Client: My target is an isochorismatase-like domain-containing protein from Acidocella, and my starting design is an 85-residue minibinder. How does it sit?

Target: MKKTALLVIDVQNIYAAPESPLYVSSIEHSLANINLLIEAFSKAAKPVIYVRHVHRADGRDAGRMFDFGGAAEPVSFVEGAEESAYVPQLHIADAGLHITKRRYSSFEGTELDGILRSLGCDGVAICGYMTNFCCDTTARAAHDKDYFVDFIADATGAPALSETYTEAHIIEAVSTTLAAGFARIYGTAAYIDGLR

Starting design: SGYFSPEERALRAQLKRDLKAFLKYLHKAAKASEDPEAAREYYEAMKDIRILLIQLRFGGYTYEQAVEFLEEHGLADMLDAFRRR

In silico complex, binder last:
Amino acid sequence: MKKTALLVIDVQNIYAAPESPLYVSSIEHSLANINLLIEAFSKAAKPVIYVRHVHRADGRDAGRMFDFGGAAEPVSFVEGAEESAYVPQLHIADAGLHITKRRYSSFEGTELDGILRSLGCDGVAICGYMTNFCCDTTARAAHDKDYFVDFIADATGAPALSETYTEAHIIEAVSTTLAAGFARIYGTAAYIDGLR
Amino acid sequence: SGYFSPEERALRAQLKRDLKAFLKYLHKAAKASEDPEAAREYYEAMKDIRILLIQLRFGGYTYEQAVEFLEEHGLADMLDAFRRR
């Protein structure tokens, strides 16, 4: 029997505040979908695992996260900063598990794989932020660790990268690529209907 | 030394700091506006500033391209006025 855990990735204030450079314009819609997934998994007694991206204020745990392009950027996602806290409207399941990460993949340097194996999970359902960063890398890592991957596309989001590379284009491009070799792609409503 | 000189990197860094502060100002101005058209203009400016910040952070734009973007979107004078506050 397939057992799937919901991964709620990086639902943090940095994506929800209009004055944030990383504001996700679909935040109200995608967050509502995330909360529907949390409710559905909780009702089905399926695991819900929350992931927060955080860094030390001194950036010594950041690797290439802020200097990959040649010039060091100021550290963001500092643990304890308001931008790093969960979005207040995020539903927290009573039995939810919580981990932190310091790279794009939720598996990299974390207890996630051990948690999933201990829970007897052979699959993950992915939602959260950003579609083309943490969600994408986590989906590919899960596939390569032999998990079935359900990517819940309208429960993800990302800021536009340019005037022409919009959130909708990002979601389509990531979903199309993942469907080609990594994951099954769902909308929230259809996915929940299939959970029973 | 990668793709940008030390002087270019300094200009980009200062612009990013200014644009982040400007984005916060625009949000406050939009929320305080009693004129729906003015509020809408502030929110549209915020969308452009977020795109510019993304392009500057991830290496898509040079400093000159960022200045051109601000001029093309009618934001250069508004940013200059903000900087003088």

Consultant: Mostly against the target's loops. The structures here are models, so every effect on binding is a prediction, not a measurement. On binder helix 1, K20, L23, K24 and H27 line target P18 to P21, and K16 forms a salt bridge with target E73. On helix 2, R50 hydrogen-bonds to the backbone of target P18, while I51, I54 and Q55 meet target P159 to E163. H73, on binder helix 3, hydrogen-bonds to target E163.

Client: With that as the baseline, would L23R with R50P be expected to raise or lower binding?

Consultant: Lower it, most likely, and the mutant has no reliable pose. L23 gives up a nonpolar contact with target E19. Proline cannot reproduce R50's hydrogen bond to the target backbone and tends to disrupt helices, though either replacement could be responsible.

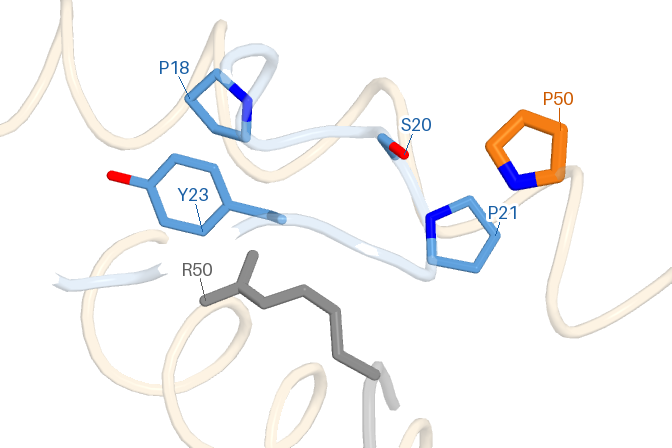
R50P overlaid on the baseline pose near target P18, S20, P21 and Y23, with the old side chain gray, the new one orange and target residues blue. Here and below, any dashes link polar atoms that lie close in one sampled model; only those that persist from model to model count as bonds in the text.

Client: Would the K20V, R50F, R57L mutant bind less well than the baseline?

Consultant: Yes, less well by prediction, with no clear placement. In the baseline, K20 touches target P21 and helix 2's R57 touches target E73. All three replacements remove positive charge near acidic loops, and phenylalanine cannot donate R50's hydrogen bond. Any of these losses might matter.

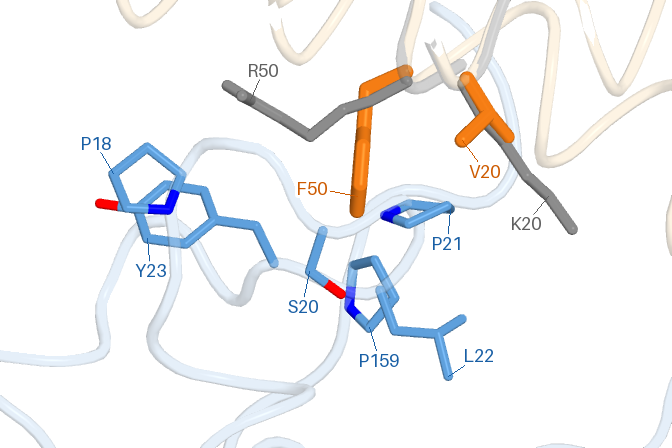
R50F and K20V overlaid on the baseline pose near target P18, S20, P21 and Y23.

Client: Can you tell me whether R57Q with F58Y improves or worsens binding?

Consultant: The models say it improves it, so this becomes the baseline. Position 57 leaves target E73 and only grazes target F66, F68 and G69. The neighboring ring moves from target F68 to F133. Tyrosine may suit that aromatic patch while offering a hydroxyl to polar surroundings, but the pair shares the credit.

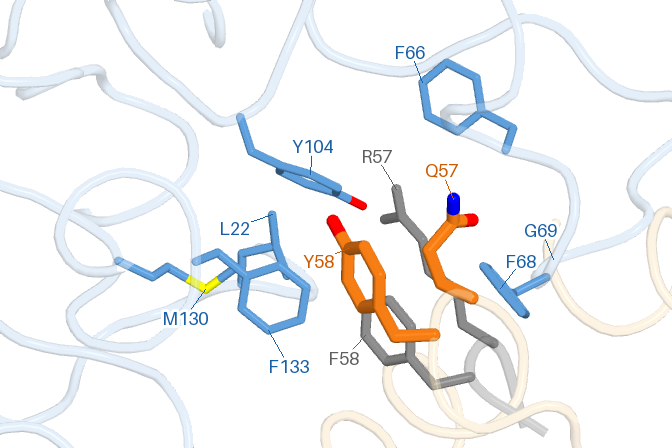
R57Q and F58Y with target F66, F68, G69 and F133.

Client: Would R9W with Y58M be expected to raise or lower binding?

Consultant: Neither; it would likely leave binding unchanged, and the baseline stays. The pose shifts, and position 9 on helix 1 moves from target G70 to A71. M58 gives up target F133 and just brushes L161, while Q57 takes over from K16 against target E73. Gains and losses may cancel.

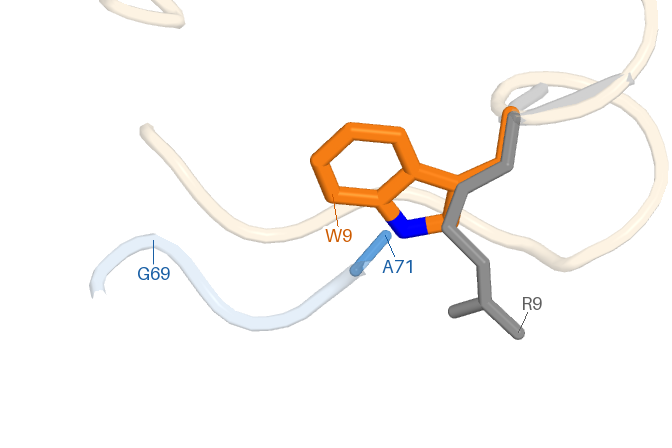
R9W near target G69 and A71, with the old binder overlaid on the new pose.

Client: Would the H27T, I54R mutant bind less well?

Consultant: Yes, it is predicted to. The shorter T27 still touches target E19 but loses the hydrogen bond to it and the contact with target P18. R54 trades target L161 for P159 and A160, and hydrogen-bonds to the backbone of target P21 and A160. Those bonds may not repay the losses at 27 or the cost of putting a charge among nonpolar residues.

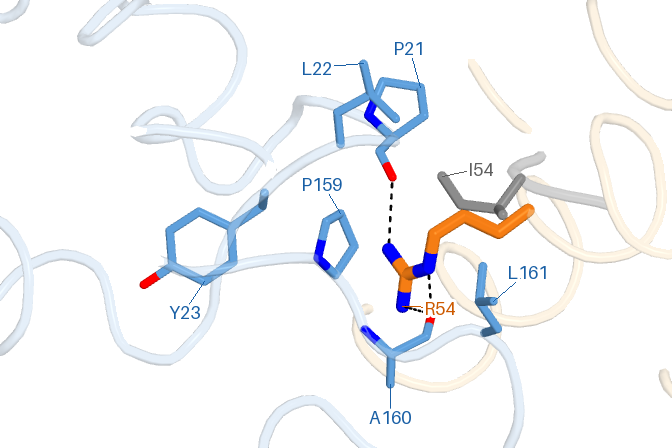
I54R with target P21, P159, A160 and L161.

Client: Does combining K16I, M46N and H73R improve or worsen binding?

Consultant: It greatly worsens predicted binding, and no dependable pose emerges. At stake are K16's salt bridge with target E73, the contact of helix 2's M46 with target P18, and H73's hydrogen bond to target E163. With all three altered, I cannot assign blame.

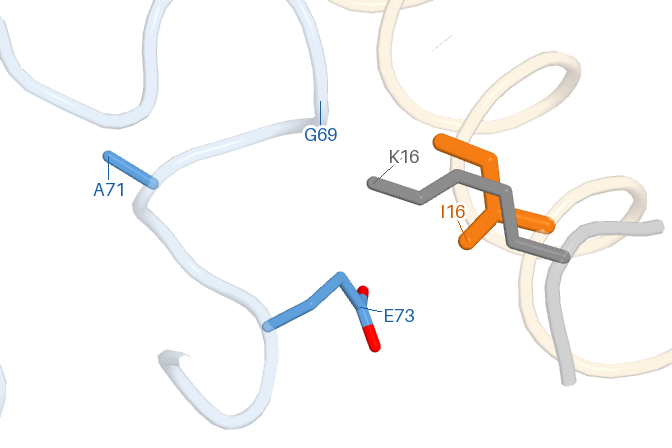
K16I with target G69, A71 and E73.

Client: Should I expect Y3F with M46L to raise or lower binding?

Consultant: Lower it sharply, most likely, with the placement uncertain. Y3, in the binder's opening loop, rests against target F68, and M46 against target P18. One loses a hydroxyl and the other becomes branched. These are conservative replacements, and the contacts don't explain so large a drop.

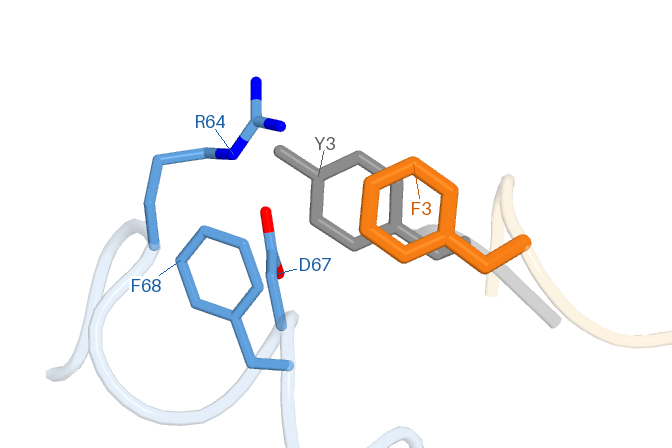
Y3F overlaid on the baseline pose near target R64, D67 and F68.

Client: Would the K16I, H27Y mutant bind less well than the baseline?

Consultant: No, it is predicted to bind better, and both replacements carry forward. Y27 loses histidine's hydrogen bond but still covers target P18 and E19, and aromatic rings often sit well against proline. I16 touches target P74, while binder R12 takes over the salt bridge with target E73. On helix 2, I51 replaces I54 against target L161, and Y58 leaves target F133. Evidently K16I can be tolerated, so its earlier partners look more suspect.

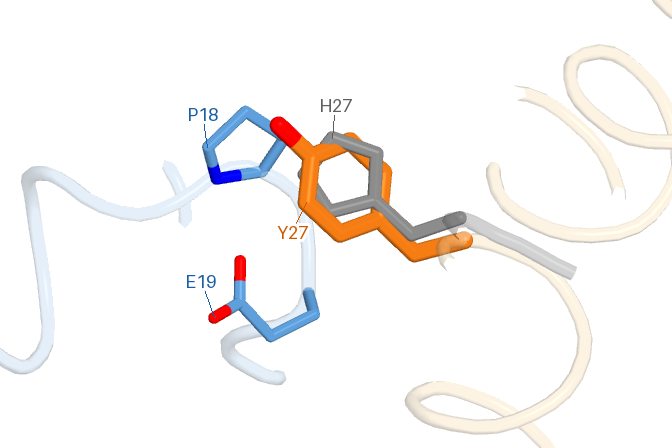
H27Y with target P18 and E19.

Client: Can you tell me whether I49L, L53I and E68A together improve or worsen binding?

Consultant: They improve it in the models, giving a new baseline. On helix 2, I53 touches target P21 just as leucine did. Neither position 49 nearby nor 68 on helix 3 has a lasting target contact, before or after. Binder R9, R12 and A13 actually lose contacts with target G69 or E73. The interface doesn't explain the gain; leucine and alanine favor helices, so perhaps the fold benefits.

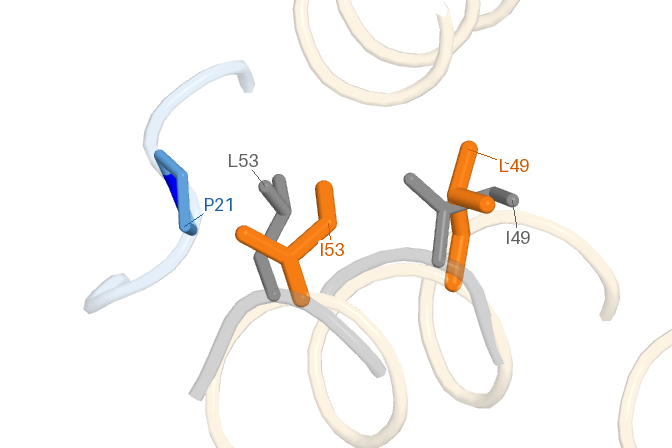
L53I and I49L with target P21.

Client: Would G2P, Y27I and Y58D be expected to raise or lower binding?

Consultant: Lower it a great deal, most likely, leaving no trustworthy pose. G2 has no regular target contact, but the other replacements remove interface rings. Y27 covers target P18 and E19, while Y58 now lies against target L22 and F66 and hydrogen-bonds to S76. A short, charged aspartate seems ill suited to that largely nonpolar site.

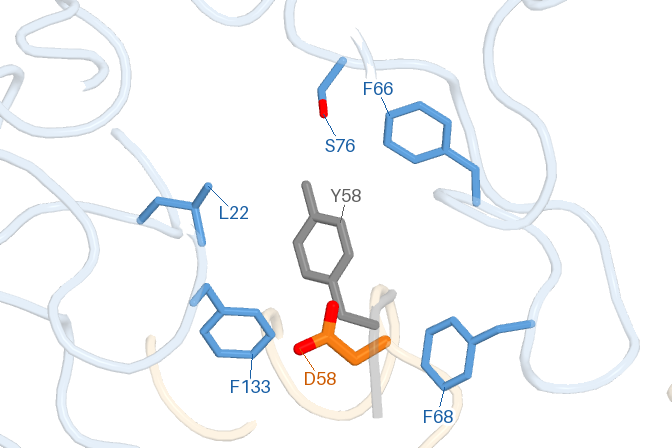
Y58D with target L22, F66, S76 and F133.

Client: Would the S1A, R12A, R50M mutant bind less well?

Consultant: Yes, far less well by prediction, and it finds no settled position. S1 only skims target D67, but R12 hydrogen-bonds to the backbone of target G69, and R50 to that of target P18 and S20. Methionine might mimic R50's contact with target P21 and Y23, but not those bonds. Every mutant lacking R50 so far fares worse, though none changes it alone.

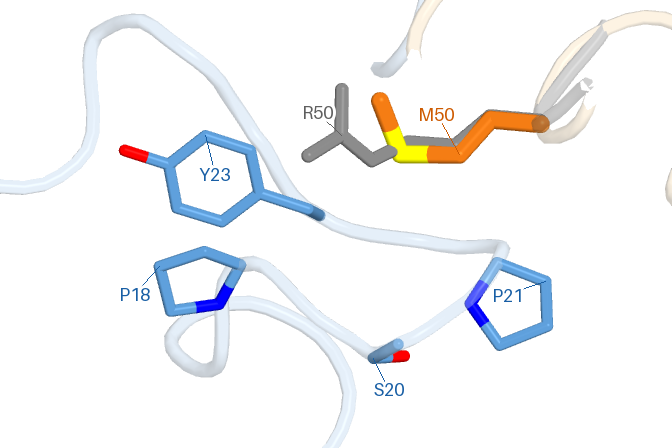
R50M overlaid on the baseline pose near target P18, S20, P21 and Y23.

Client: Does K20A with Y27M improve or worsen binding?

Consultant: It worsens predicted binding substantially. A20 no longer reaches target P21, and binder L23 loses target S20. M27 still touches target P18 and E19, so merely reaching them may not be enough. A flat ring could fit better, as the threonine and isoleucine mutants also suggest, but K20A may account for this drop.

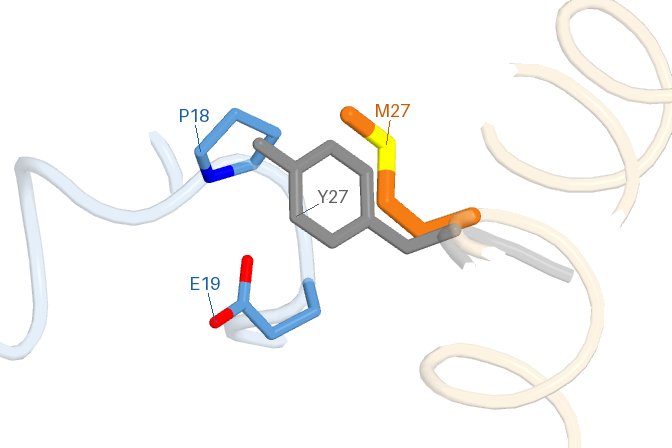
Y27M with target P18 and E19.

Client: Would Y3Q with L23A be expected to raise or lower binding?

Consultant: Lower it considerably, most likely, with no convincing pose. Y3 lies against target D67 and F68, and L23 spans target E19, S20 and P21. Losing the ring and trimming the leucine plausibly removes useful nonpolar surface from both places.

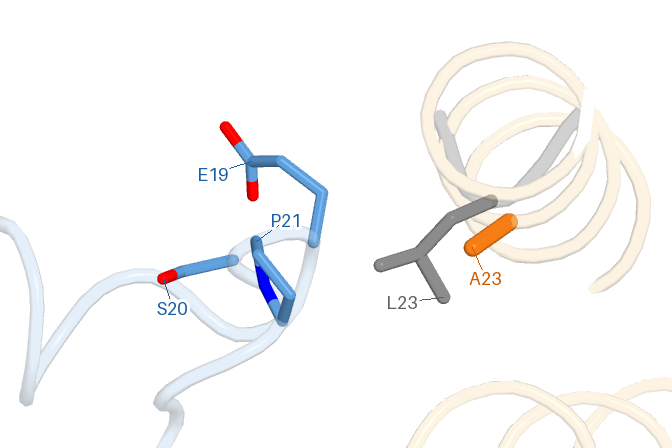
L23A with target E19, S20 and P21.

Client: Would the R12H, I16D, I53M mutant bind less well?

Consultant: Yes, the prediction is much weaker binding, with the pose unresolved. Histidine may be too short for R12's hydrogen bond to target G69. I16 has no consistent contact in this baseline, but aspartate adds negative charge near a loop carrying target E73. M53 also puts a more flexible chain where isoleucine meets target P21.

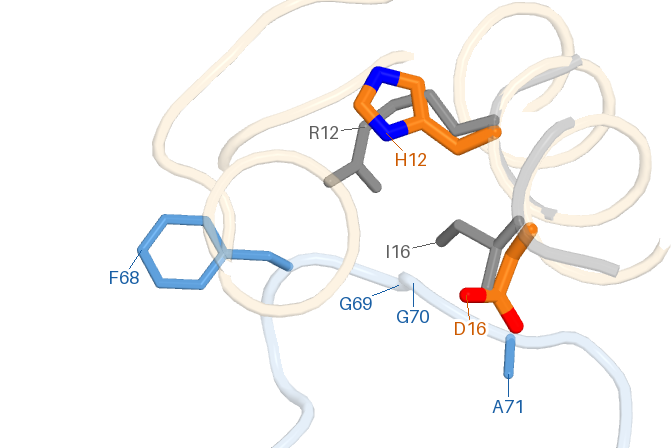
R12H and I16D overlaid on the baseline pose near target F68, G69, G70 and A71.

Client: Can you tell me whether A13V, I53F and Y61W improve or worsen binding?

Consultant: They are predicted to improve it, and become the baseline. On helix 1, V13 reaches target E73, which alanine did not. F53 keeps target P21 and adds L22, while W61, in a binder loop, stays off the interface like tyrosine. Binder I51, I54 and Q57 gain target E163, L161 and F66 respectively. L23 loses target E19 and S20, and Y58 its bond to target S76. Broader nonpolar contact plausibly outweighs those losses.

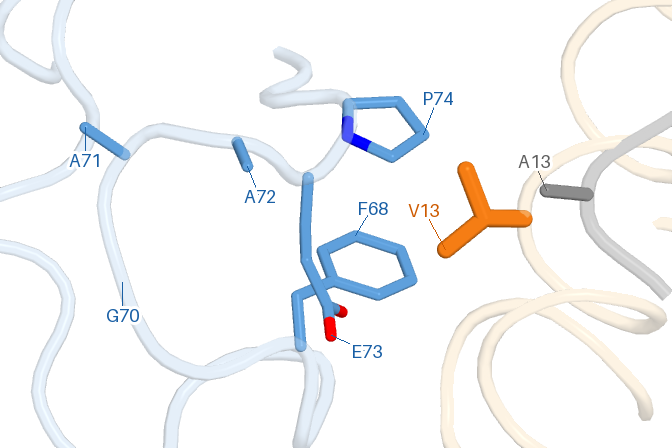
A13V with target F68, E73 and P74.

Client: Would K24R with F53E be expected to raise or lower binding?

Consultant: Lower it steeply, most likely, with no credible placement, so the baseline stands. K24R keeps a positive charge beside target E19. F53E swaps a ring for a carboxylate against nonpolar target P21 and L22, making it the likelier cause, though it isn't isolated.

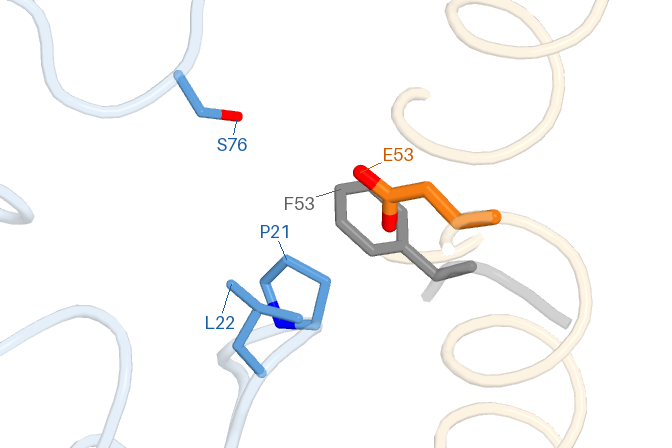
F53E overlaid on the baseline pose near target P21, L22 and S76.

Client: Which design is best overall?

Consultant: The one carrying A13V, K16I, H27Y, I49L, L53F, R57Q, F58Y, Y61W and E68A. It is predicted to bind far better than the start, with a confidently modeled interface.

Final design: SGYFSPEERALRVQLIRDLKAFLKYLYKAAKASEDPEAAREYYEAMKDLRILFIQLQYGGWTYEQAVAFLEEHGLADMLDAFRRR

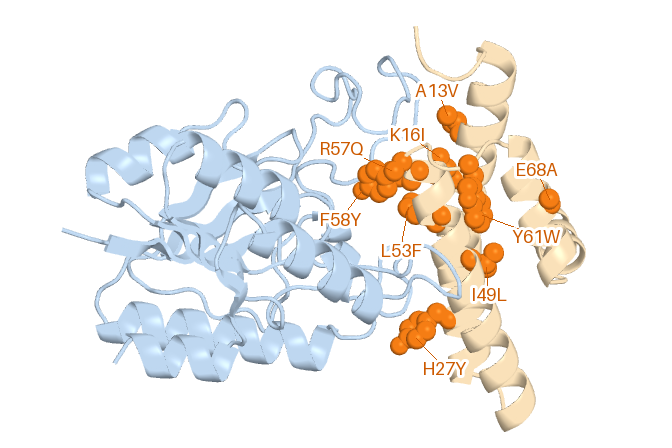
The final complex, with the target pale blue, the binder pale orange and side chains that differ from the start as orange spheres.

Client: So what does this target want from a binder?

Consultant: The predictions favor a close fit around its P18 to Y23 loop. Binder R50 hydrogen-bonds to the backbone there, with aromatic Y27 against target P18 and E19, and hydrophobic L23 and F53 against target P21. Nearby, K24 meets target E19, and K20 hydrogen-bonds to target S76.

Along target P159 to E163, they favor nonpolar I51 and I54, with hydrogen bonds from Q55 and H73. Binder Y58 sits among target F66, Y104, M130 and F133, although a methionine mutant holds level. Binder Y3, V13 and I16 meet target D67, E73 and F68 respectively.

The models argue against replacing R50 or Y3, losing the ring at 27, shortening 20 or 23, and placing acids at 16, 53 or 58 or arginine at 54. Because every mutant combines replacements, each of these preferences is an inference.